Q: The target is ribonuclease D from Bacteroidales, possibly a single domain of it: MTYTPNLSKITKEEIVTLPVESFPGHIVVVDRPEEVGQAVRILSASRCVGFDTETRPSFKKNQHHKVALMQLSTENVCYLFRLNHLDGIPEPLIAFLKDERITKIGLSLPDDFHMMRERVKDLRPAGFIDLQKIMPSYGIEEASLQKIYAILFGKKISKRTRLTNWDADILTDAQQNYAALDAWACLRIYQLLKSEES

The starting design is an 81-residue minibinder: GEEAKEDAKYYLRQFLMQLSDEEEIDEEELQYAVDLFLSDPPPTEEEFVEAVKKFDPEADEYTEEDLAYYVNILKDLVESN

Computed backbone of the complex, before any changes:
């Protein structure tokens, strides 16, 4: 590894002053089964995508929520799969997640895999790269997406919608942008680090 | 009862910690807020709003809808007990 960042760590005080990033591409909400096949075909053609999930937070005893949203982003388009509307993870999407020929970039993936396995017990994801595991080899000591993104790009990913209701019948524009940005940011980080290797 | 009040303390604490999203949180401020919200008389609407703003570093960027959402979570936590 030859990449040397300007910073290995960053504080929340330093991040507060940074310009806010927004997702620059198009968002496609996938909430009907007949829409899944085309979305997966387009994502498969990209060969490398950003990945994340969202779950409605539980703040009360006996409250448990299954993963509600799976985001898969190319450089230009993010597909938001509404798992609560699709009755879980549809078979074309399961096949995509298991296809090692398609690289999926995420952060802190064991948490996401746990949540996905609550919907598909025997899911065996393949082709995933966890940014949290590779950041130390690039001299970055931070583990959160917000801090890593701030170090690499000098912008902040807003967290203001992270604790919202991801099971909502209609996702707000803010929720859609936040969810798309998280997945896309993983891809953007990976591509930057790969372009700097030589 | 007492068990219900302890559950309320736990979940209220968890919510406030997640709002702050800090590696280290001021335990005295957290405990003070939790005790205030479970005291008699119950919190005012303004006290719920101030808690969101105090613990969430991005609160100045919230819309009225964002604030109402988080305030309703706090209200539900207090009122379910």
């Amino acid at each position: 590894m030859t990449y040397t960042p300007n910073l290995s760590k960053i504080t929340k005080e330093e991040i507060v002053t940074l310009p806010v990033e927004s997702f620059p591409g198009h968002i496609v909400v996938v909430d009907r089964p007949e829409e899944v096949g085309q979305a997966v075909r387009i994502l498969s053609a990209s060969r490398c995508v950003g990945f994340d999930t969202e779950t409605r937070p539980s703040f009360k005893k006996n409250q448990h929520h299954k993963v509600a949203l799976m985001q898969l982003s190319t450089e230009n388009v993010c597909y938001l799969f509404r798992l609560n509307h699709l009755d879980g993870i549809p078979e074309p999407l399961i096949a995509f997640l298991k296809d090692e020929r398609i690289t999926k970039i995420g952060l802190s993936l064991p948490d996401d895999f746990h949540m996905m396995r609550e919907r598909v017990k025997d899911l065996r994801p393949a082709g995933f790269i966890d940014l949290q595991k590779i950041m130390p080899s690039y001299g970055i000591e931070e583990a959160s997406l917000q801090k890593i993104y701030a170090i690499l790009f000098g912008k902040k990913i807003s967290k203001r919608t992270r604790l919202t209701n991801w099971d909502a019948d209609i996702l707000t524009d803010a929720q859609q942008n936040y969810a798309a940005l998280d997945a896309w940011a993983c891809l953007r980080i990976y591509q930057l680090l790969k372009s700097e290797e030589s | 009862g007492e068990e219900a009040k302890e559950d309320a303390k736990y979940y209220l604490r968890q919510f406030l910690m997640q709002l702050s999203d800090e590696e280290e949180i001021d335990e005295e401020e957290l405990q003070y807020a939790v005790d205030l919200f479970l005291s008699d008389p119950p919190p005012t609407e303004e006290e719920f709003v101030e808690a969101v703003k105090k613990f969430d570093p991005e609160a100045d960027e919230y819309t009225e809808e964002d604030l109402a959402y988080y305030v309703n979570i706090l209200k539900d936590l207090v009122e379910s007990n």

What is the site like?

A: It is mostly loops, where the target's hydrophobic Phe59 and Leu163 lie among positive residues such as Lys61, Lys159, Arg160 and Arg162. All structures and effects of edits here are inferred from computer predictions, not measured.

Q: The first trial changes the binder's Asp66 to Glu and Tyr69 to Phe, both in helix 5. What happens?

A: Asp66 forms a salt bridge with target Arg160, while Tyr69 rests on target Thr164 and hydrogen-bonds to the backbone of Leu163 and Asn165. The prediction is essentially unchanged, so the starting design remains the baseline, the best so far. Glu66 keeps the bridge, and Phe69 still meets Thr164 but lacks the hydroxyl for those hydrogen bonds.

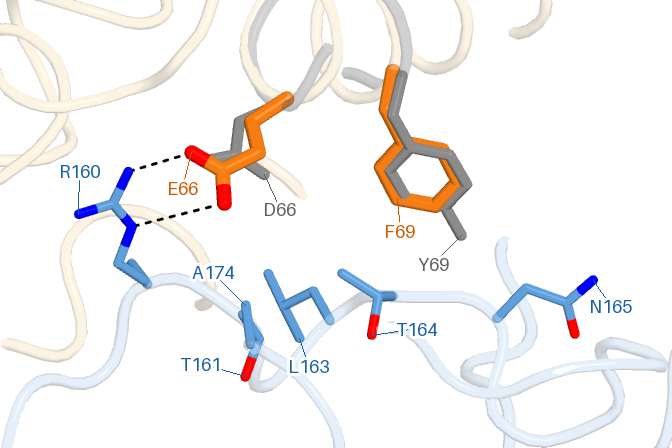
Tyr69 to Phe and Asp66 to Glu, with old side chains gray, new ones orange, and target residues including Arg160 and Thr164 blue. These views use one predicted model apiece and draw its polar contacts as dashes; the discussion ignores those that don't recur across predictions.

Q: What about Glu22 to Asp in a loop and Asp76 to Glu in helix 5?

A: The old residues only graze target Lys12 and Lys60, respectively. The result is about level, and the baseline stays. Glu76 gains a salt bridge to Lys60 while binder Asp21 loses one to Lys12, which may even out.

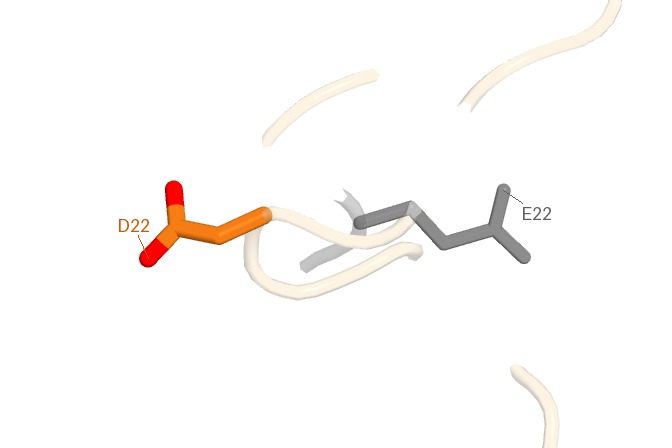
Glu22 to Asp, with the old binder overlaid on the new pose and no target residue close enough to draw.

Q: And Gln18 to Ala in helix 1, with Asp56 to Glu in a loop?

A: Gln18 lies against target Leu163 and bonds through its backbone to Arg162; Asp56 has no stable partner. This is a predicted gain and becomes the baseline. Ala18 keeps those contacts and adds target Phe59, while Glu56 pairs with target Lys12 and Lys159. The longer acid may reach these lysines better, though neither edit is tested alone.

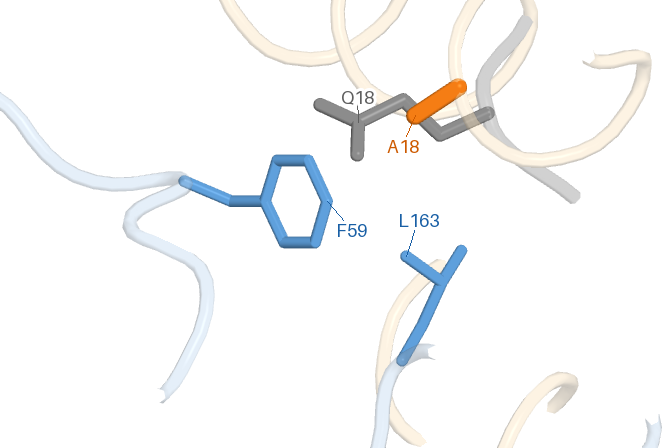
Gln18 to Ala beside target Phe59 and Leu163.

Q: How do Glu56 to Ser and Tyr69 to Glu fare?

A: Glu56 holds those lysines, and Tyr69 contacts target Leu163 and Thr164. A large predicted loss follows, and both edits are dropped. The binder cannot be placed reliably, so no contacts explain it. Removing salt bridges and putting a charge near Leu163 are both plausible causes.

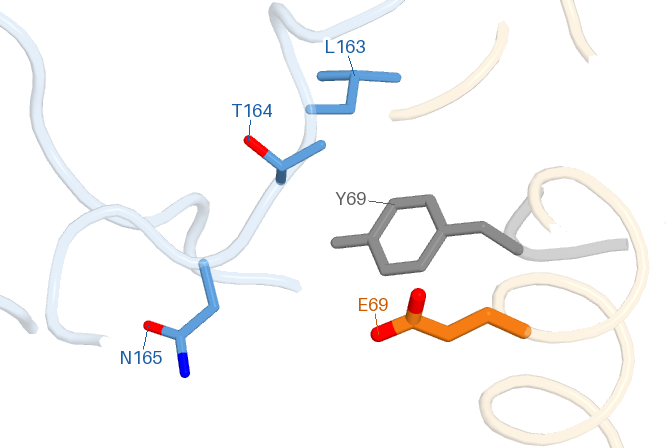
Tyr69 to Glu with target Leu163, Thr164 and Asn165.

Q: What comes of Phe15 to Met, Glu22 to Trp and Glu58 to Phe?

A: Phe15 in helix 1 touches target Phe59, and Glu22 now meets target Lys12 and Lys147. Glu58 in helix 4 hydrogen-bonds to target Ser158 and the Lys159 backbone. The baseline stands, as this is a predicted loss. Met15 retains Phe59, Trp22 finds no lasting partner, and Phe58 lies against target Ile15, Val16 and Gln146. That packing may not repay the lost polar bonds.

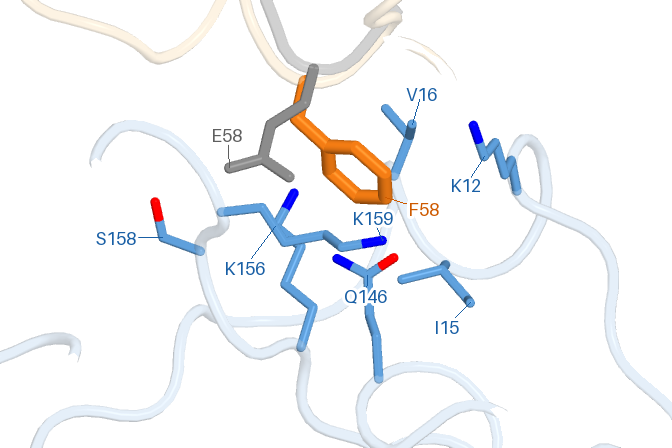
Glu58 to Phe among target Ile15, Val16, Gln146, Ser158 and Lys159.

Q: What about Gly1 to Ser with Asp66 to Glu?

A: Gly1, at the chain's tip, has no regular target contact, and Asp66 pairs with target Arg160. The edits bring a predicted gain and are carried forward. Glu66 keeps the bridge, and binder Leu19 settles against target Leu163. The cause is unclear, since Glu66 gave no gain alongside Phe69.

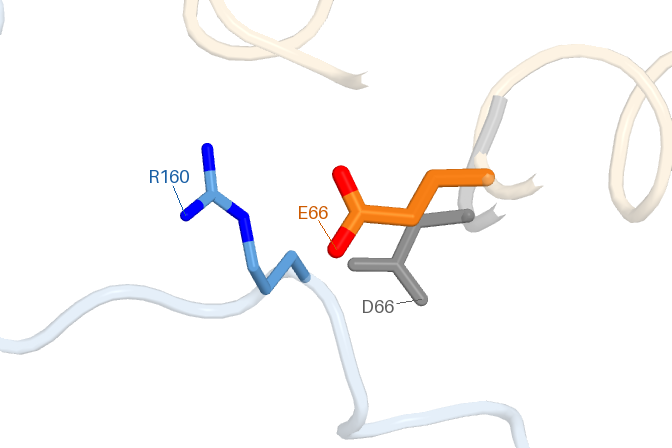
Asp66 to Glu beside target Arg160.

Q: And Glu29 to Asp in helix 2, with Val49 to Ile in helix 3?

A: Neither old residue consistently touches the target. The trial ends in a predicted loss and is set aside. The replacements make no steady contact either, but binder Leu19 leaves target Leu163, and binder Glu22 and Phe55 lose contacts with target Lys12. An indirect shift in the binder's fold may be responsible.

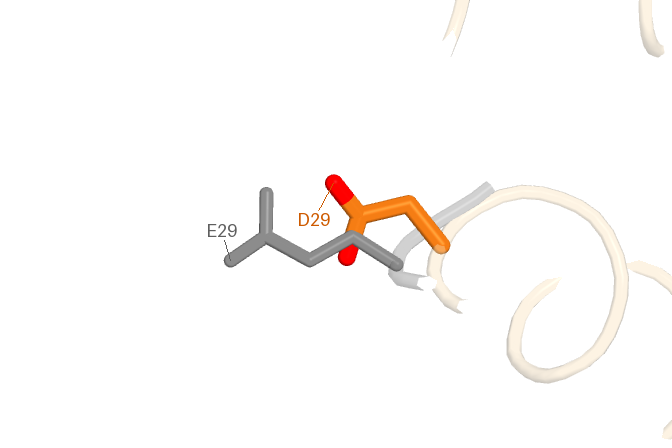
Glu29 to Asp, with no target residue near enough to show.

Q: Suppose we combine Ala18 to Ile, Glu56 to Asp, Asp60 to Glu and Tyr62 to Leu?

A: Ala18 contacts target Phe59, Arg162 and Leu163, and Glu56 bridges to the lysines. Loop residue Tyr62 leans on target Arg160, while Asp60 in helix 4 is unengaged. That combination is a predicted loss and is not kept. Ile18 and Leu62 retain their partners, but Asp56 trades the lysines for Arg162. This fits a preference for the longer acid without proving it.

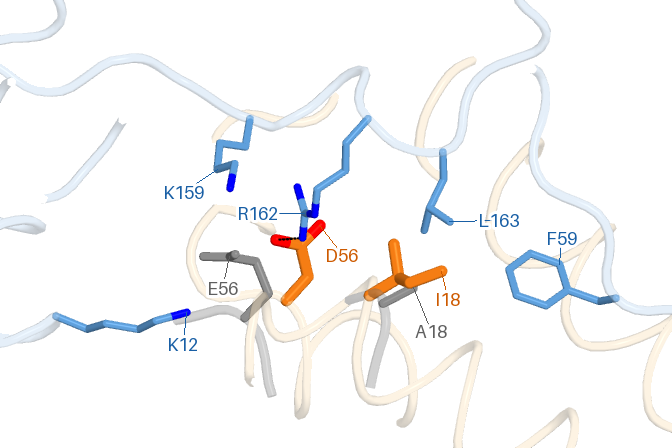
Ala18 to Ile and Glu56 to Asp with target Lys12, Phe59, Lys159, Arg162 and Leu163.

Q: What do Asp7 to Ser in helix 1 and Leu77 to Met in helix 5 do?

A: Asp7 forms a salt bridge with target Lys61, and Leu77 brushes target Phe59. They give a predicted loss, leaving the baseline in place. Met77 sits more fully against Phe59, but Ser7 loses Lys61, and the charge pair may matter more.

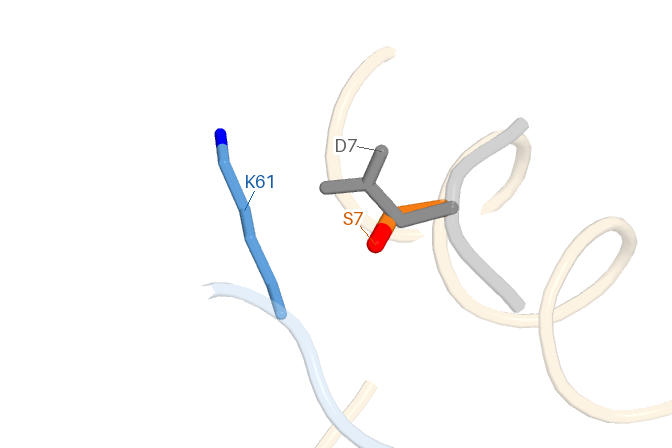
Asp7 to Ser near target Lys61.

Q: How about Leu19 to Phe in helix 1 and Glu23 to Asp in the following loop?

A: Leu19 rests on target Leu163, and Glu23 skims target Ala143. Here too there is a predicted loss, so neither is retained. Phe19 still meets Leu163, Asp23 is unengaged, and binder Asp21 loses its bridge to target Lys159. The bulkier ring or shorter acid may displace the loop.

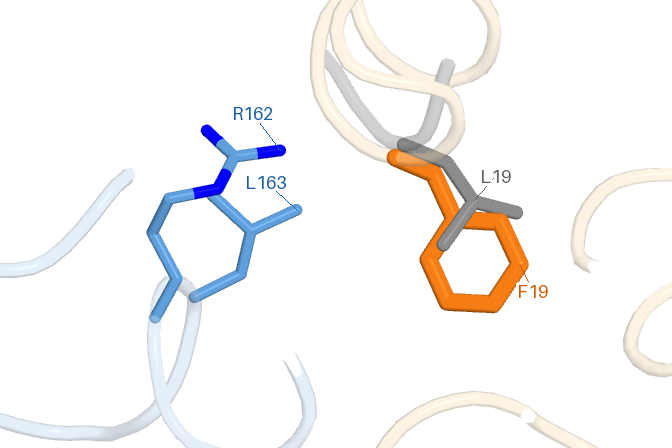
Leu19 to Phe beside target Arg162 and Leu163.

Q: And Glu23 to Met with Leu77 to Ile?

A: The old residues have only glancing contact with target Ala143 and Phe59, respectively. A predicted loss leaves the baseline as it is. Both replacements remain marginal, while binder Leu19 loses target Leu163 and binder Glu22 loses its bridge to target Lys147. The cost may lie with those neighbors.

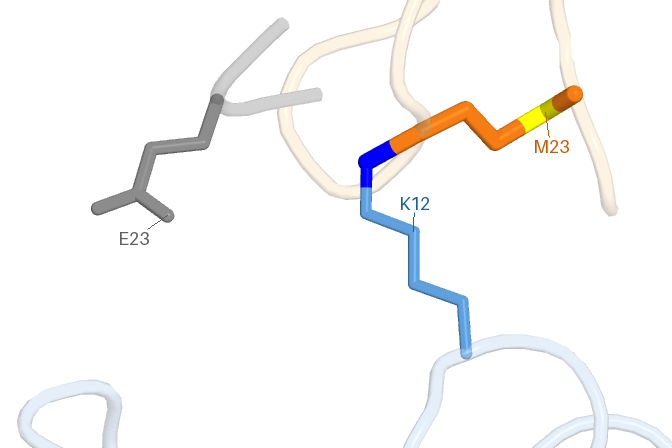
Glu23 to Met near target Lys12, with the old binder overlaid on the new pose.

Q: What follows from Glu29 to Asp, Tyr69 to Asn, Ile73 to Leu and Leu77 to Ile?

A: Glu29 has no target partner. In helix 5, Tyr69 contacts target Leu163 and Thr164, while Ile73 and Leu77 just reach target Phe59. Together the edits yield a predicted gain and a new baseline. Asn69 preserves the hydrogen bond to Leu163's backbone, Leu73 covers Phe59 and Leu163, and Ile77 closes against Phe59. Better burial of this hydrophobic patch is a likely reason. Context seems to matter, as Asp29 and Ile77 each appeared in a losing trial.

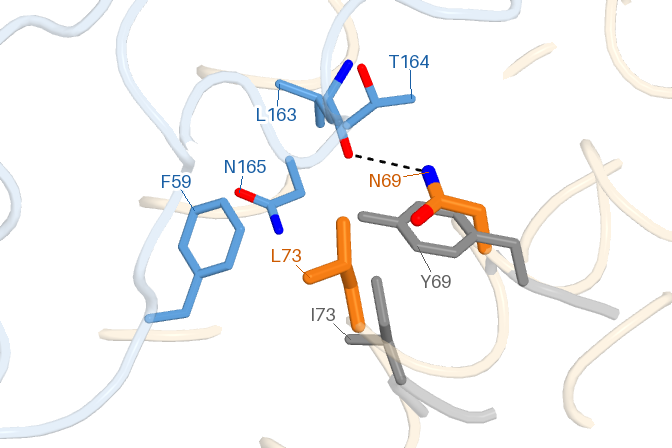
Tyr69 to Asn and Ile73 to Leu with target Phe59, Leu163, Thr164 and Asn165.

Q: What about Leu19 to Val, Glu58 to Tyr, Tyr62 to Trp and Tyr70 to Ile?

A: Leu19's backbone bonds to target Lys159 and Arg162, Glu58 bonds to Ser158 and Lys159, and Tyr62 touches Arg160. Tyr70 in helix 5 hydrogen-bonds to that target loop's backbone and lies against Arg160 and Leu163. The predicted loss is large, and the baseline holds. Trp62 keeps Arg160 and Ile70 keeps Leu163, but the hydrogen bonds from binder positions 19, 58 and 70 vanish. Losing them together may loosen the hold on the loop.

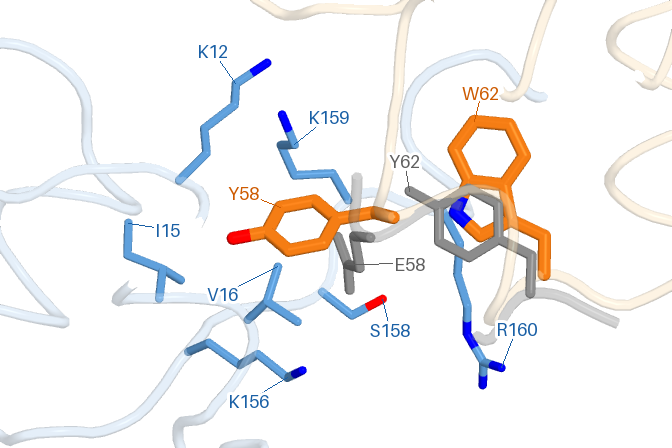
Glu58 to Tyr and Tyr62 to Trp among target Ile15, Val16, Ser158, Lys159 and Arg160.

Q: And Ala18 to Gln, with Phe48 to Leu in helix 3?

A: Ala18 meets target Phe59, Arg162 and Leu163; Phe48 has no consistent target contact. The prediction hardly moves, so the baseline is retained. Gln18 makes the same contacts as alanine, hinting that a small residue is not essential here.

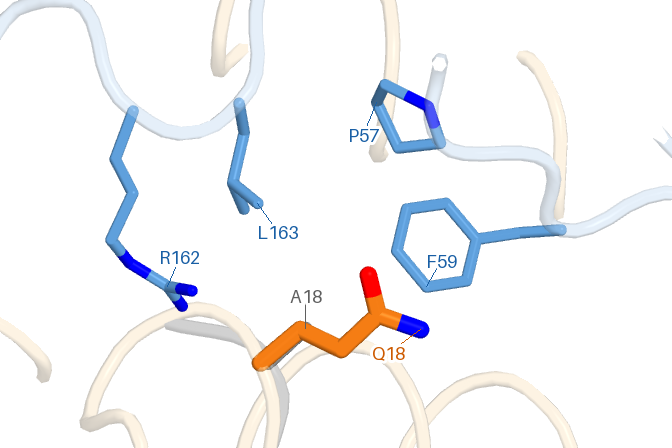
Ala18 to Gln beside target Pro57, Phe59, Arg162 and Leu163.

Q: How do Lys5 to Phe, Phe37 to Tyr and Tyr70 to Ile fare?

A: Lys5 in helix 1 and Phe37 in helix 2 lack target partners. Tyr70 bonds to the backbone of target Lys159, Arg162 and Leu163, and rests on Arg160 and Leu163. A predicted gain makes this the baseline. Ile70 retains only the Leu163 packing, while binder Asp7 regains its bridge to target Lys61 and binder Ser20's backbone bonds to Lys159. No single edit can be credited, but Tyr70's hydrogen bonds appear dispensable in this setting.

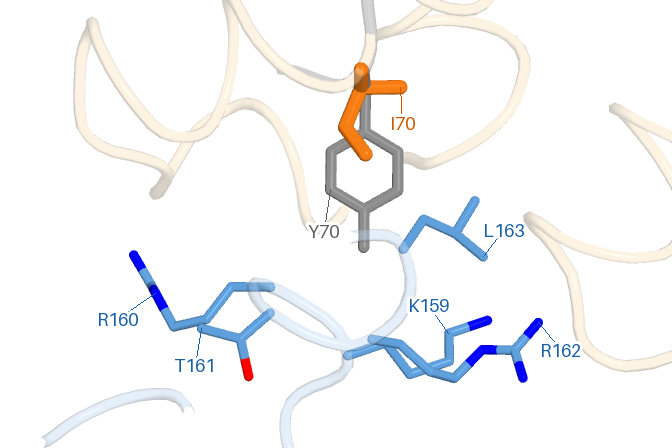
Tyr70 to Ile beside the target loop from Lys159 to Leu163.

Q: Which design comes out best overall?

A: That latest baseline, a large predicted gain over the start with a confidently modelled interface: SEEAFEDAKYYLRQFLMALSDEEEIDEEDLQYAVDLYLSDPPPTEEEFVEAVKKFEPEADEYTEEELANIVNLLKDIVESN

Its new residues are Ser1, Phe5, Ala18, Asp29, Tyr37, Glu56, Glu66, Asn69, Ile70, Leu73 and Ile77.

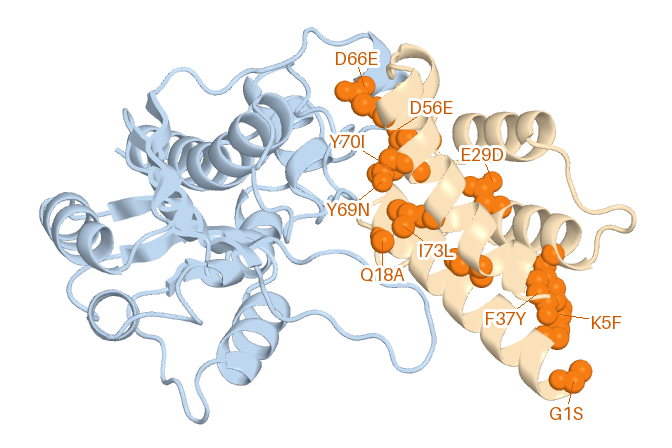
The final complex, with the target pale blue, the binder pale orange and changed side chains as orange spheres.

Q: So what does this target want from a binder?

A: The predictions favor hydrophobic cover for target Phe59 and Leu163, supplied by Tyr11, Phe15, Ala18 and Leu19 in binder helix 1 and Ile70, Leu73 and Ile77 in helix 5. Around it, they favor binder acids facing the target's positive residues: Asp7 with Lys61, Asp21 with Arg162, Glu22 with Lys147, Glu56 with Lys159, Glu61 with Lys156 and Glu66 with Arg160. Binder Glu58 and Asn69 add hydrogen bonds to the target loop's backbone.

They disfavor designs that put an aromatic ring at binder position 58, shorten Glu56, place an acid at 69, or replace Asp7, Leu19 or Glu23. Each of those edits came with others, so these cautions remain inferences.